# Mutating a minibinder against a Streptomyces DUF4232 protein

The starting design was an 83-residue, three-helix minibinder set against a DUF4232 domain-containing protein from Streptomyces, possibly just one domain of it. All structures and binding effects described here were computed, and none were measured.

Target: MKKNTGTVLAAGALTAAALAGTVAQAQAVPAGDPTAIAACSFHDTEVTVRDLPRPVNHHLLTLTNTGTGRCIAYGAPWTTFGARQDLAGVVEDSQPQSTVVLNPGQSAYAGILLSSAEGSDGHRAANIRVALSDRDGGEQRSGHVLPALPDTWVDNTVRVTYWQSDVDDAIRY

Starting design: SEEELERLREELLNLEVEFTKLYIKLDGENRKELWRRIVEKYGNDFVNAEGKPPWEMDEEEARESIKQVKEAIEMTKKLLEKQ

The two are predicted to dock like this:
């Protein structure tokens, strides 16, 4: 098994070559709809979560397009923490100014605000359940992922941002 | 004053964002080295699992946090130069 391709940016070059080929036939997407870029799905993406030493009160979700075509990261992640079934809220002021389009290998980011001054009823969580949004702003029901995270204290005010193209836009809340 | 505290919190947030943008570029080896240096210098107080959330922070605490995050930015930059 020749496996020296891990460090070769040939994935980027192959992606560029595939994009060049698909650019010649971009009008072949279904129904001639010029906006027929698919929503990012759990089938073609990887979601990870990491604790951040700073800013205070934050974790970071990263959504990476692992497929071969572009996808759109719609809306905000749909999340629950540990055993609790209540959906986390959304930071409404975090709506991105433009559509978040991910080429293969690109990532989007969402901040998690674990608690607030108004929070109560805290609990420990060792994972986060994440589902993606569809193009209509609803939760994709086709599946979800369960990234593990360090044992994390969250309260009833836990919120997530909309998906962002840049990390700084995900963690300024 | 309340105005000064708000200004310090905003400055701190901006520095924390700058730090984190650098921090996520570190490979695993350099991330471990950064934590070793931080623990050596500050103990566990830098890591926010043991720090105060911003709504509980007074002016003196905000100024100290600003200082520590600025120093952590410089530590992180030096480690990135070696990558």
């Amino acid at each position: 098994m020749k496996k020296n391709t891990g460090t070769v940016l040939a994935a980027g070059a192959l992606t560029a070559a595939a994009l060049a080929g698909t650019v010649a036939q971009a009008q072949a997407v279904p129904a001639g709809d010029p906006t027929a870029i698919a929503a990012c799905s759990f089938h073609d993406t990887e979601v990870t979560v990491r604790d951040l030493p700073r800013p205070v009160n934050h974790h970071l979700l990263t959504l990476t397009n692992t497929g071969t075509g572009r996808c759109i990261a719609y809306g905000a992640p749909w999340t629950t923490f540990g055993a609790r079934q209540d959906l986390a809220g959304v930071v409404e002021d975090s709506q991105p100014q433009s559509t978040v389009v991910l080429n293969p290998g690109q990532s989007a980011y969402a901040g998690i605000l674990l608690s607030s001054a108004e929070g109560s009823d805290g609990h420990r969580a060792a994972n986060i359940r994440v589902a993606l949004s569809d193009r209509d702003g609803g939760e994709q029901r086709s599946g979800h992922v369960l990234p593990a995270l360090p044992d994390t204290w969250v309260d009833n005010t836990v919120r997530v941002t909309y998906w962002q193209s840049d990390v700084d836009d995900a963690i300024r809340y | 004053s309340e105005e000064e505290l708000e200004r310090l919190r905003e400055e701190l947030l901006n520095l924390e964002v700058e730090f984190t943008k650098l921090y996520i570029k570190l490979d695993g080896e350099n991330r471990k080295e950064l934590w070793r240096r931080i623990v050596e210098k500050y103990g566990n107080d830098f890591v926010n699992a043991e720090g105060k959330p911003p709504w509980e922070m007074d002016e003196e605490e905000a100024r100290e946090s600003i200082k520590q995050v600025k120093e952590a930015i410089e530590m992180t930059k030096k480690l990135l130069e070696k990558q």

The binder's first helix lay across the target's Leu52–Pro55 loop and reached target Val167, Asp168, Ile171 and Arg172. The loop after the binder's second helix met target Arg54, Val56, Asn57 and Ser115–Ala117. Each design was made from, and compared with, the best one so far, called the reference. All mutations were in the binder.

## V17L/N48H/P54V

Val17 packed against target Asp168, Ile171 and Arg172, and Asn48 against target Val56, while the binder's Pro54 had no lasting contact. This design was predicted to be a far weaker binder than the reference. No reliable complex emerged. Leucine may have crowded the target, or losing proline may have loosened the binder's loop.

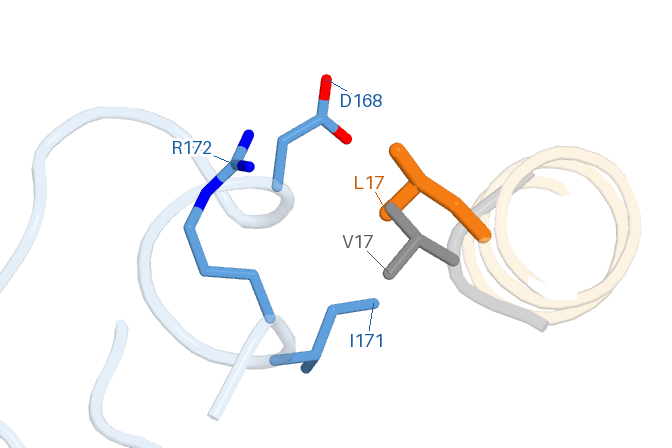
V17L beside target Asp168, Ile171 and Arg172, with the old side chain gray, the new one orange and target residues blue. Only one of the repeated predictions is pictured each time, with dashes for its possible hydrogen bonds; some don't hold up in repeat predictions, and the text doesn't count them.

## N14F/E16D/F19D

Asn14 had no regular partner, Glu16 formed a salt bridge with target Arg54, and Phe19 lay against target Pro53 and Arg54. Carrying these mutations, the binder was expected to bind far worse. Its placement became uncertain. Aspartate has less reach than glutamate and cannot replace an aromatic surface, so both changes may have hurt.

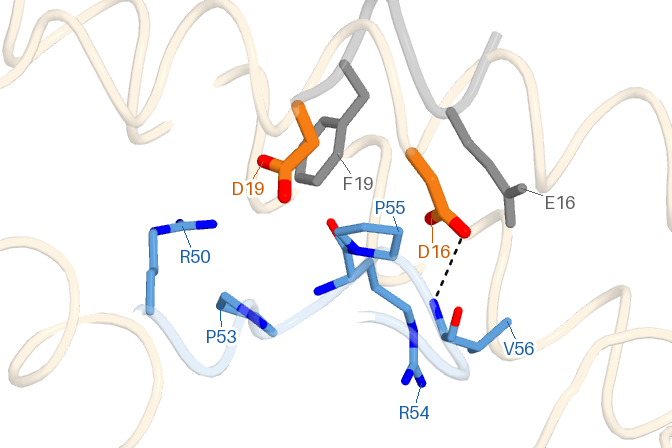
E16D and F19D near target Arg50 and Pro53–Val56.

## N14F/K21Y/F46L

Alongside the unengaged Asn14, this design changed Lys21, salt-bridged to target Asp168, and Phe46, which packed on target Arg54 and made a backbone hydrogen bond to it. Predicted binding strength fell sharply. The binder found no clear position, perhaps because it lost both a charge pair and a ring against the arginine.

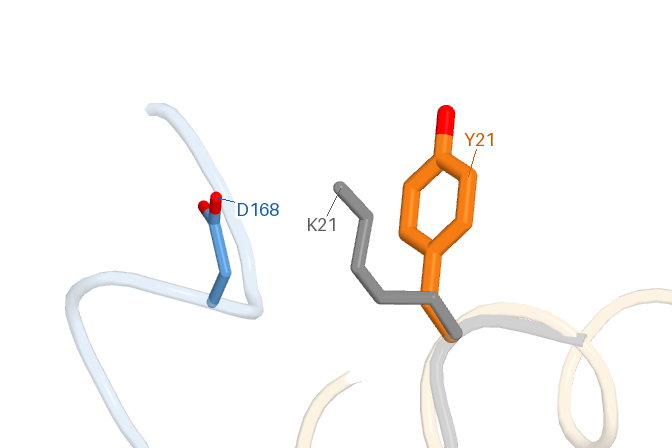
K21Y near target Asp168, overlaid on the reference pose.

## E16Q/F46D

Glu16 and Phe46 both held target Arg54. According to the model, replacing them decreased binding. Gln16 still touched target Arg54 and Pro55 but, being neutral, made no salt bridge, and Asp46 only grazed the arginine. A negative charge at position 46 apparently could not make up for the lost interactions.

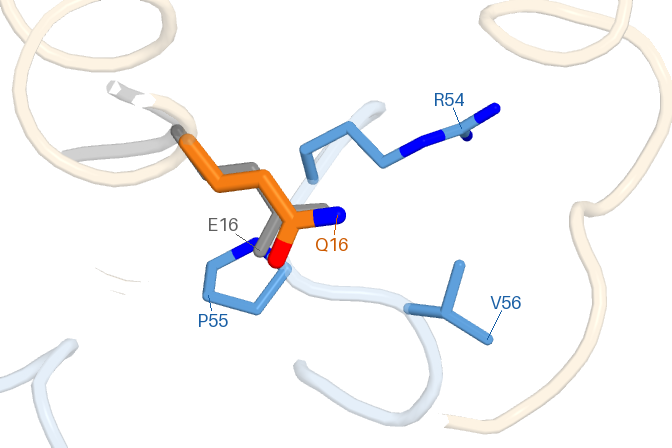
E16Q beside target Arg54, Pro55 and Val56.

## L13I/F19Y

Leu13 rested on target Pro55 and Arg172, and Phe19 on target Pro53 and Arg54. The predicted change in binding was negligible. Tyr19 kept both contacts, as might be expected of a similar ring, while Ile13 kept only Arg172. Small gains and losses elsewhere seemed to cancel, and the starting design remained the reference.

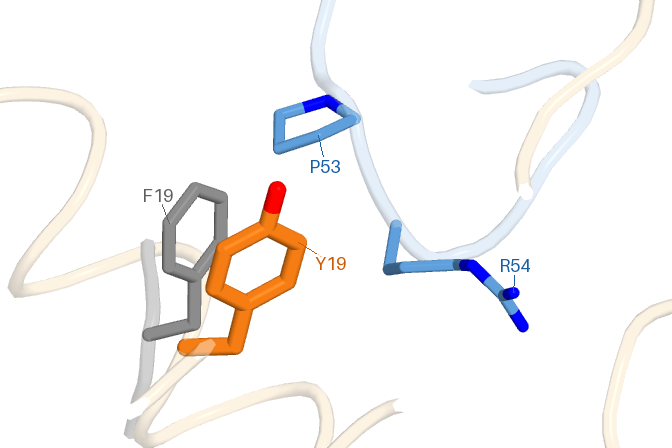
F19Y beside target Pro53 and Arg54.

## L13N/P54G/V69P

Leu13 touched target Pro55 and Arg172, Val69 touched target Arg54, and the binder's Pro54 had no steady partner. With these mutations, the binder was predicted to grip far worse. No dependable arrangement was found. Proline tends to break helices and glycine makes loops flexible, so the binder's own fold may have suffered.

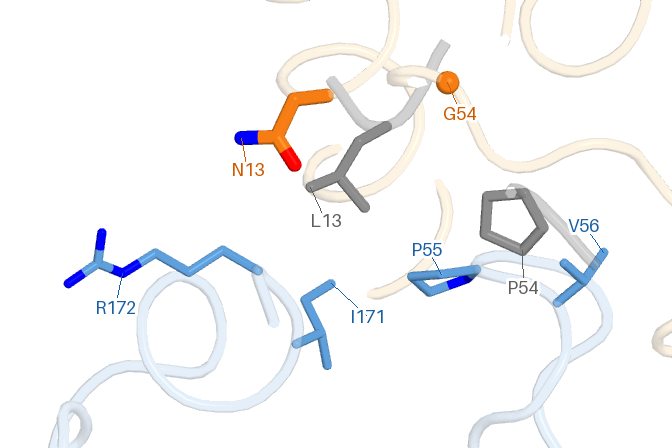
L13N and P54G, with target Pro55, Val56, Ile171 and Arg172.

## T20Y/K21A/V39K

Thr20 sat against target Leu52 and Ile171 and hydrogen-bonded to the backbone of target Arg54. Lys21 paired with target Asp168, and Val39 lay outside the interface. This design was a far weaker binder in the prediction. Tyr20 additionally reached target Leu60 and Val167, but Ala21 lost the salt bridge, and binder Phe19 and Tyr23 left target Pro53. The large ring may have wedged the helix away from that loop.

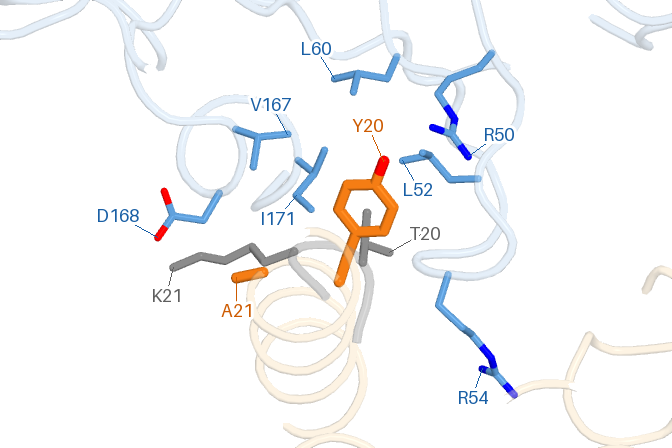
T20Y and K21A among target Arg50, Leu52, Arg54, Leu60, Val167, Asp168 and Ile171.

## I24W/N48I/W55S

Ile24 contacted target Arg50 and Val167, Asn48 target Val56, and Trp55 target Asn57 and Ser115–Ala117. Carrying all three mutations, the binder was modelled as binding far worse. The complex was poorly defined. Tryptophan may have been too bulky at position 24, and serine too small at 55.

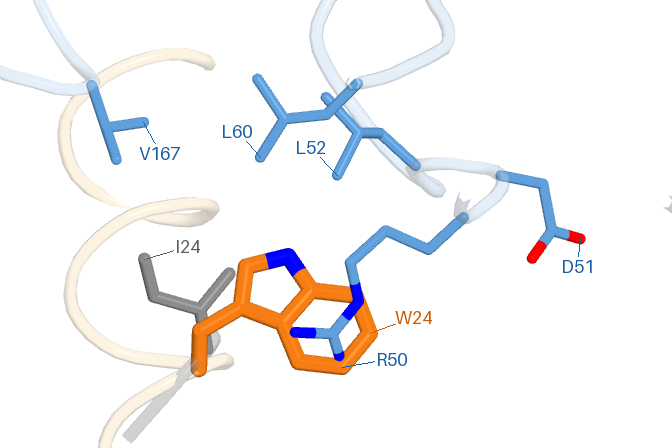
I24W overlaid on the reference pose, near target Arg50, Asp51, Leu52, Leu60 and Val167.

## T20N/F46D/K82E

Thr20 lay between target Leu52 and Ile171, Phe46 covered target Arg54, and Lys82 made no steady contact. Computed binding strength shrank greatly, with no trustworthy placement. Asparagine probably suited the hydrophobic patch poorly, and Phe46 was again missing.

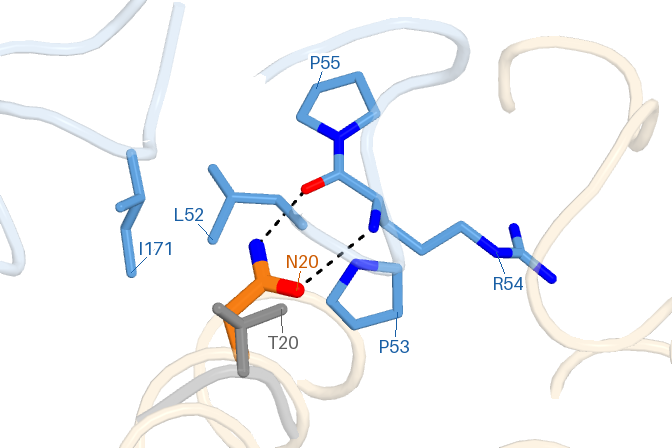
T20N near target Leu52–Pro55 and Ile171.

## L12Q/T20F/W55Y

Leu12 brushed target Arg54, Thr20 faced target Leu52 and Ile171, and Trp55 lay on target Asn57 and Ser115–Ala117. The model indicated a large decrease in binding and gave no convincing complex. Like tyrosine, phenylalanine may have been oversized at position 20, though the other mutations could also have contributed.

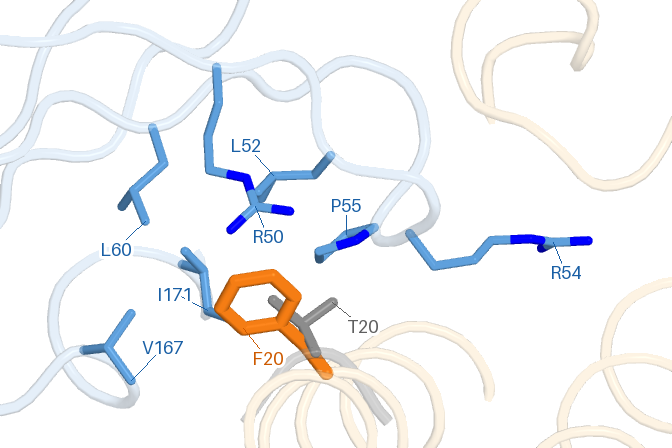
T20F among target Arg50, Leu52, Arg54, Pro55, Leu60, Val167 and Ile171.

## F19A/I24S

Phe19 covered target Pro53 and Arg54, and Ile24 met target Arg50 and Val167. The predicted effect on binding was a steep drop. The binder did not settle into a clear position, plausibly because both mutations stripped hydrophobic surface from its first helix.

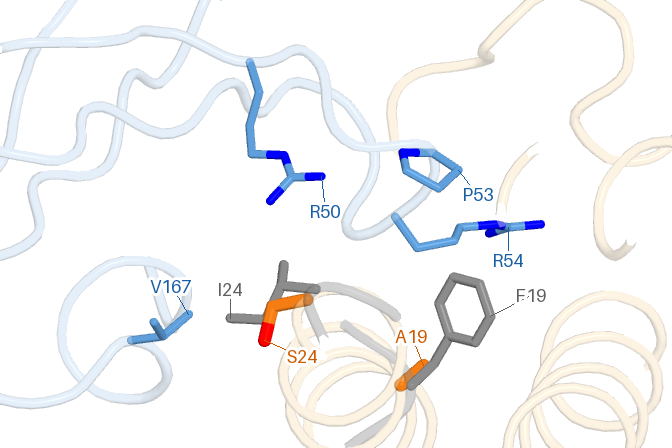
F19A and I24S overlaid on the reference pose, near target Arg50, Pro53, Arg54 and Val167.

## Y23Q/V47A/T76V

Tyr23 packed against target Pro53, whereas Val47 and Thr76 had no consistent target contacts. With these mutations, the binder was predicted to grip better, and this design became the reference.

Gln23 only skimmed target Arg50, Ala47 lightly touched target Pro53, and Val76 stayed off the interface. Binder Glu50 gained a salt bridge with target Arg124, while Phe19 lost target Pro53 and Thr20 lost target Leu52. The new charge pair may have helped, but the contacts did not clearly explain the gain.

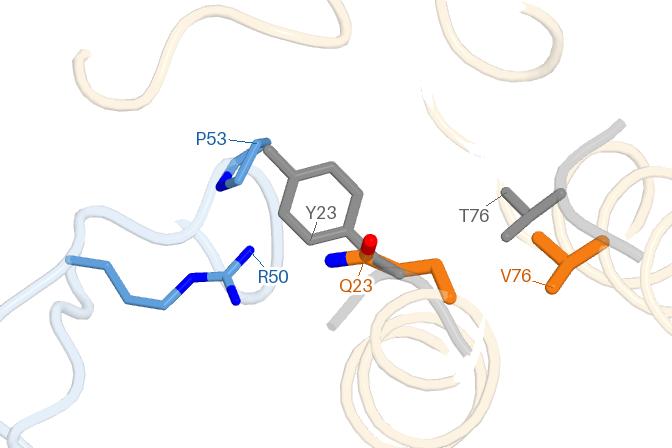
Y23Q and T76V, with target Arg50 and Pro53.

## K21E/E50L/W55F

Binder Lys21 and Glu50 formed salt bridges with target Asp168 and Arg124, respectively, and Trp55 lay on target Asn57 and Ser115–Ala117. This design was predicted to be far weaker than the new reference. No reliable complex formed. Neither charge pair could survive these mutations, and Glu21 probably repelled target Asp168.

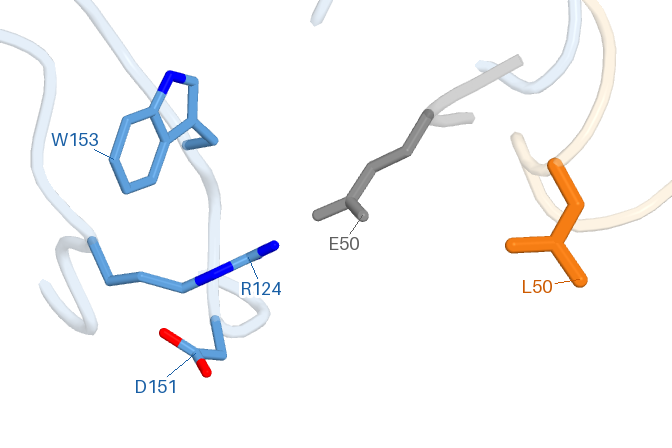
E50L overlaid on the reference pose, near target Arg124, Asp151 and Trp153.

## E16K/I24V/G51R

Glu16 paired with target Arg54, Ile24 touched target Val167, and Gly51 just reached target Val56. Carrying these mutations, the binder was expected to bind far worse. Its position was again unresolved. Lys16 would put a positive charge beside the arginine, a likely source of repulsion.

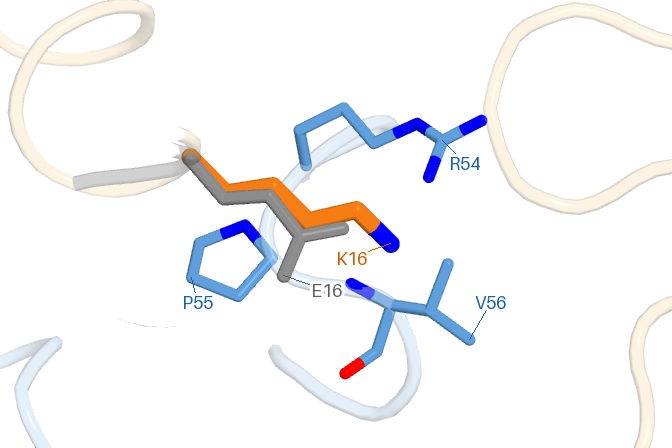
E16K overlaid on the reference pose, beside target Arg54, Pro55 and Val56.

## T20V/Q23Y

Thr20 touched target Ile171 and hydrogen-bonded to the backbone of target Arg54, while Gln23 had only a glancing contact with target Arg50. Predicted binding strength grew, making this design the reference.

The binder shifted on the target. Val20 packed against target Leu52 and Ile171. The restored Tyr23 lay on target Arg50, Leu52 and Pro53 and hydrogen-bonded to the backbone of target Asp51. Binder Phe19 regained target Pro53 and Asn14 hydrogen-bonded to target Arg172, although the Glu50 salt bridge disappeared. Valine, about threonine's size but nonpolar, may have seated the helix better, though its effect could not be separated from the tyrosine's.

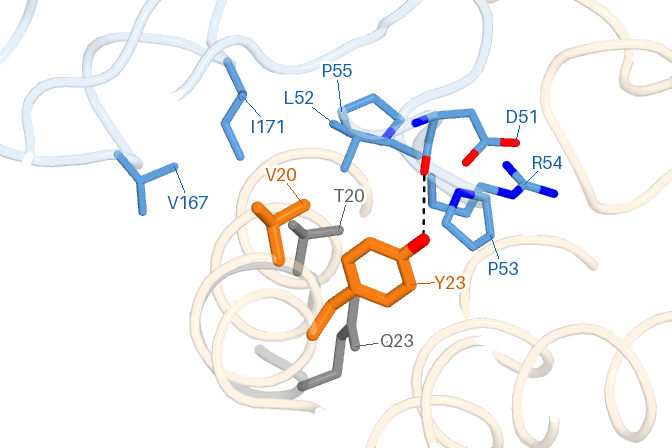
T20V and Q23Y with target Asp51–Pro55, Val167 and Ile171.

## V20M/I38F

Val20 sat against target Leu52 and Ile171, and Ile38 against target Pro53. According to the model, these mutations decreased binding. Met20 also reached target Val167, but Phe38 had no lasting target contact and Tyr23 lost its hydrogen bond to target Asp51. The larger side chains may have disturbed the fit, so the reference was kept.

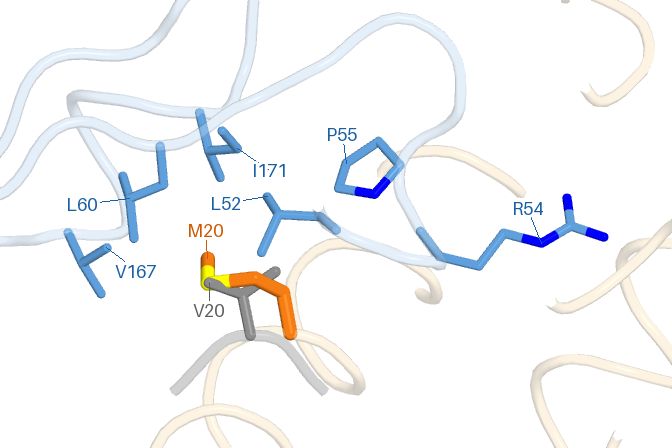
V20M among target Leu52, Arg54, Pro55, Leu60, Val167 and Ile171.

## The final design

The best design carried T20V/V47A/T76V relative to the start, with position 23 back to tyrosine. It was predicted to bind far better than the starting design, through a confidently modelled interface.

Final design: SEEELERLREELLNLEVEFVKLYIKLDGENRKELWRRIVEKYGNDFANAEGKPPWEMDEEEARESIKQVKEAIEMVKKLLEKQ

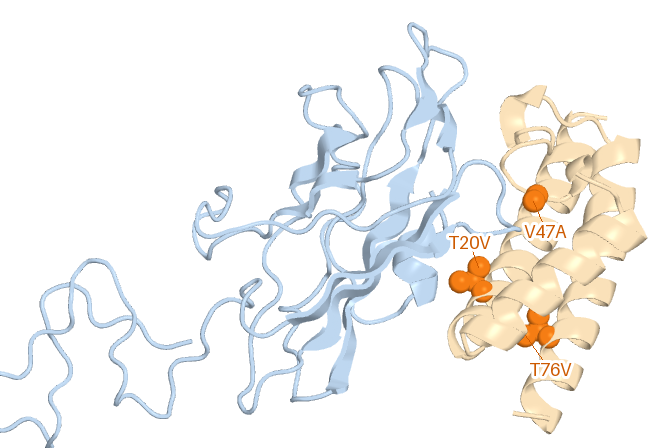
The final complex, with the target pale blue, the binder pale orange and the side chains that differ from the start as orange spheres.

## What this target wants from a binder

Because mutations always came in groups, each position's preference is an inference. The predictions favored surrounding target Arg54 with a glutamate at binder position 16 and aromatic rings at 19 and 46, supported by Ser65 and Val69. Either phenylalanine or tyrosine served at 19. Target Pro53 was best covered by binder Phe19, Tyr23, Trp35, Ile38, Phe46 and Ala47, although glutamine at 23 also appeared in an improved design.

Against the target's Leu52, Val167 and Ile171 patch, the predictions favored compact hydrophobic residues: Val17, Val20 and Ile24. They also favored keeping binder Lys21 opposite target Asp168, with Asn48 and Trp55 against target Asn57 and nearby residues.

They disfavored designs with bulky side chains at position 20, even when these reached more of the target. Also best avoided were reversed charges at 16 or 21, small or acidic replacements for Phe19 and Phe46, and proline within the third helix.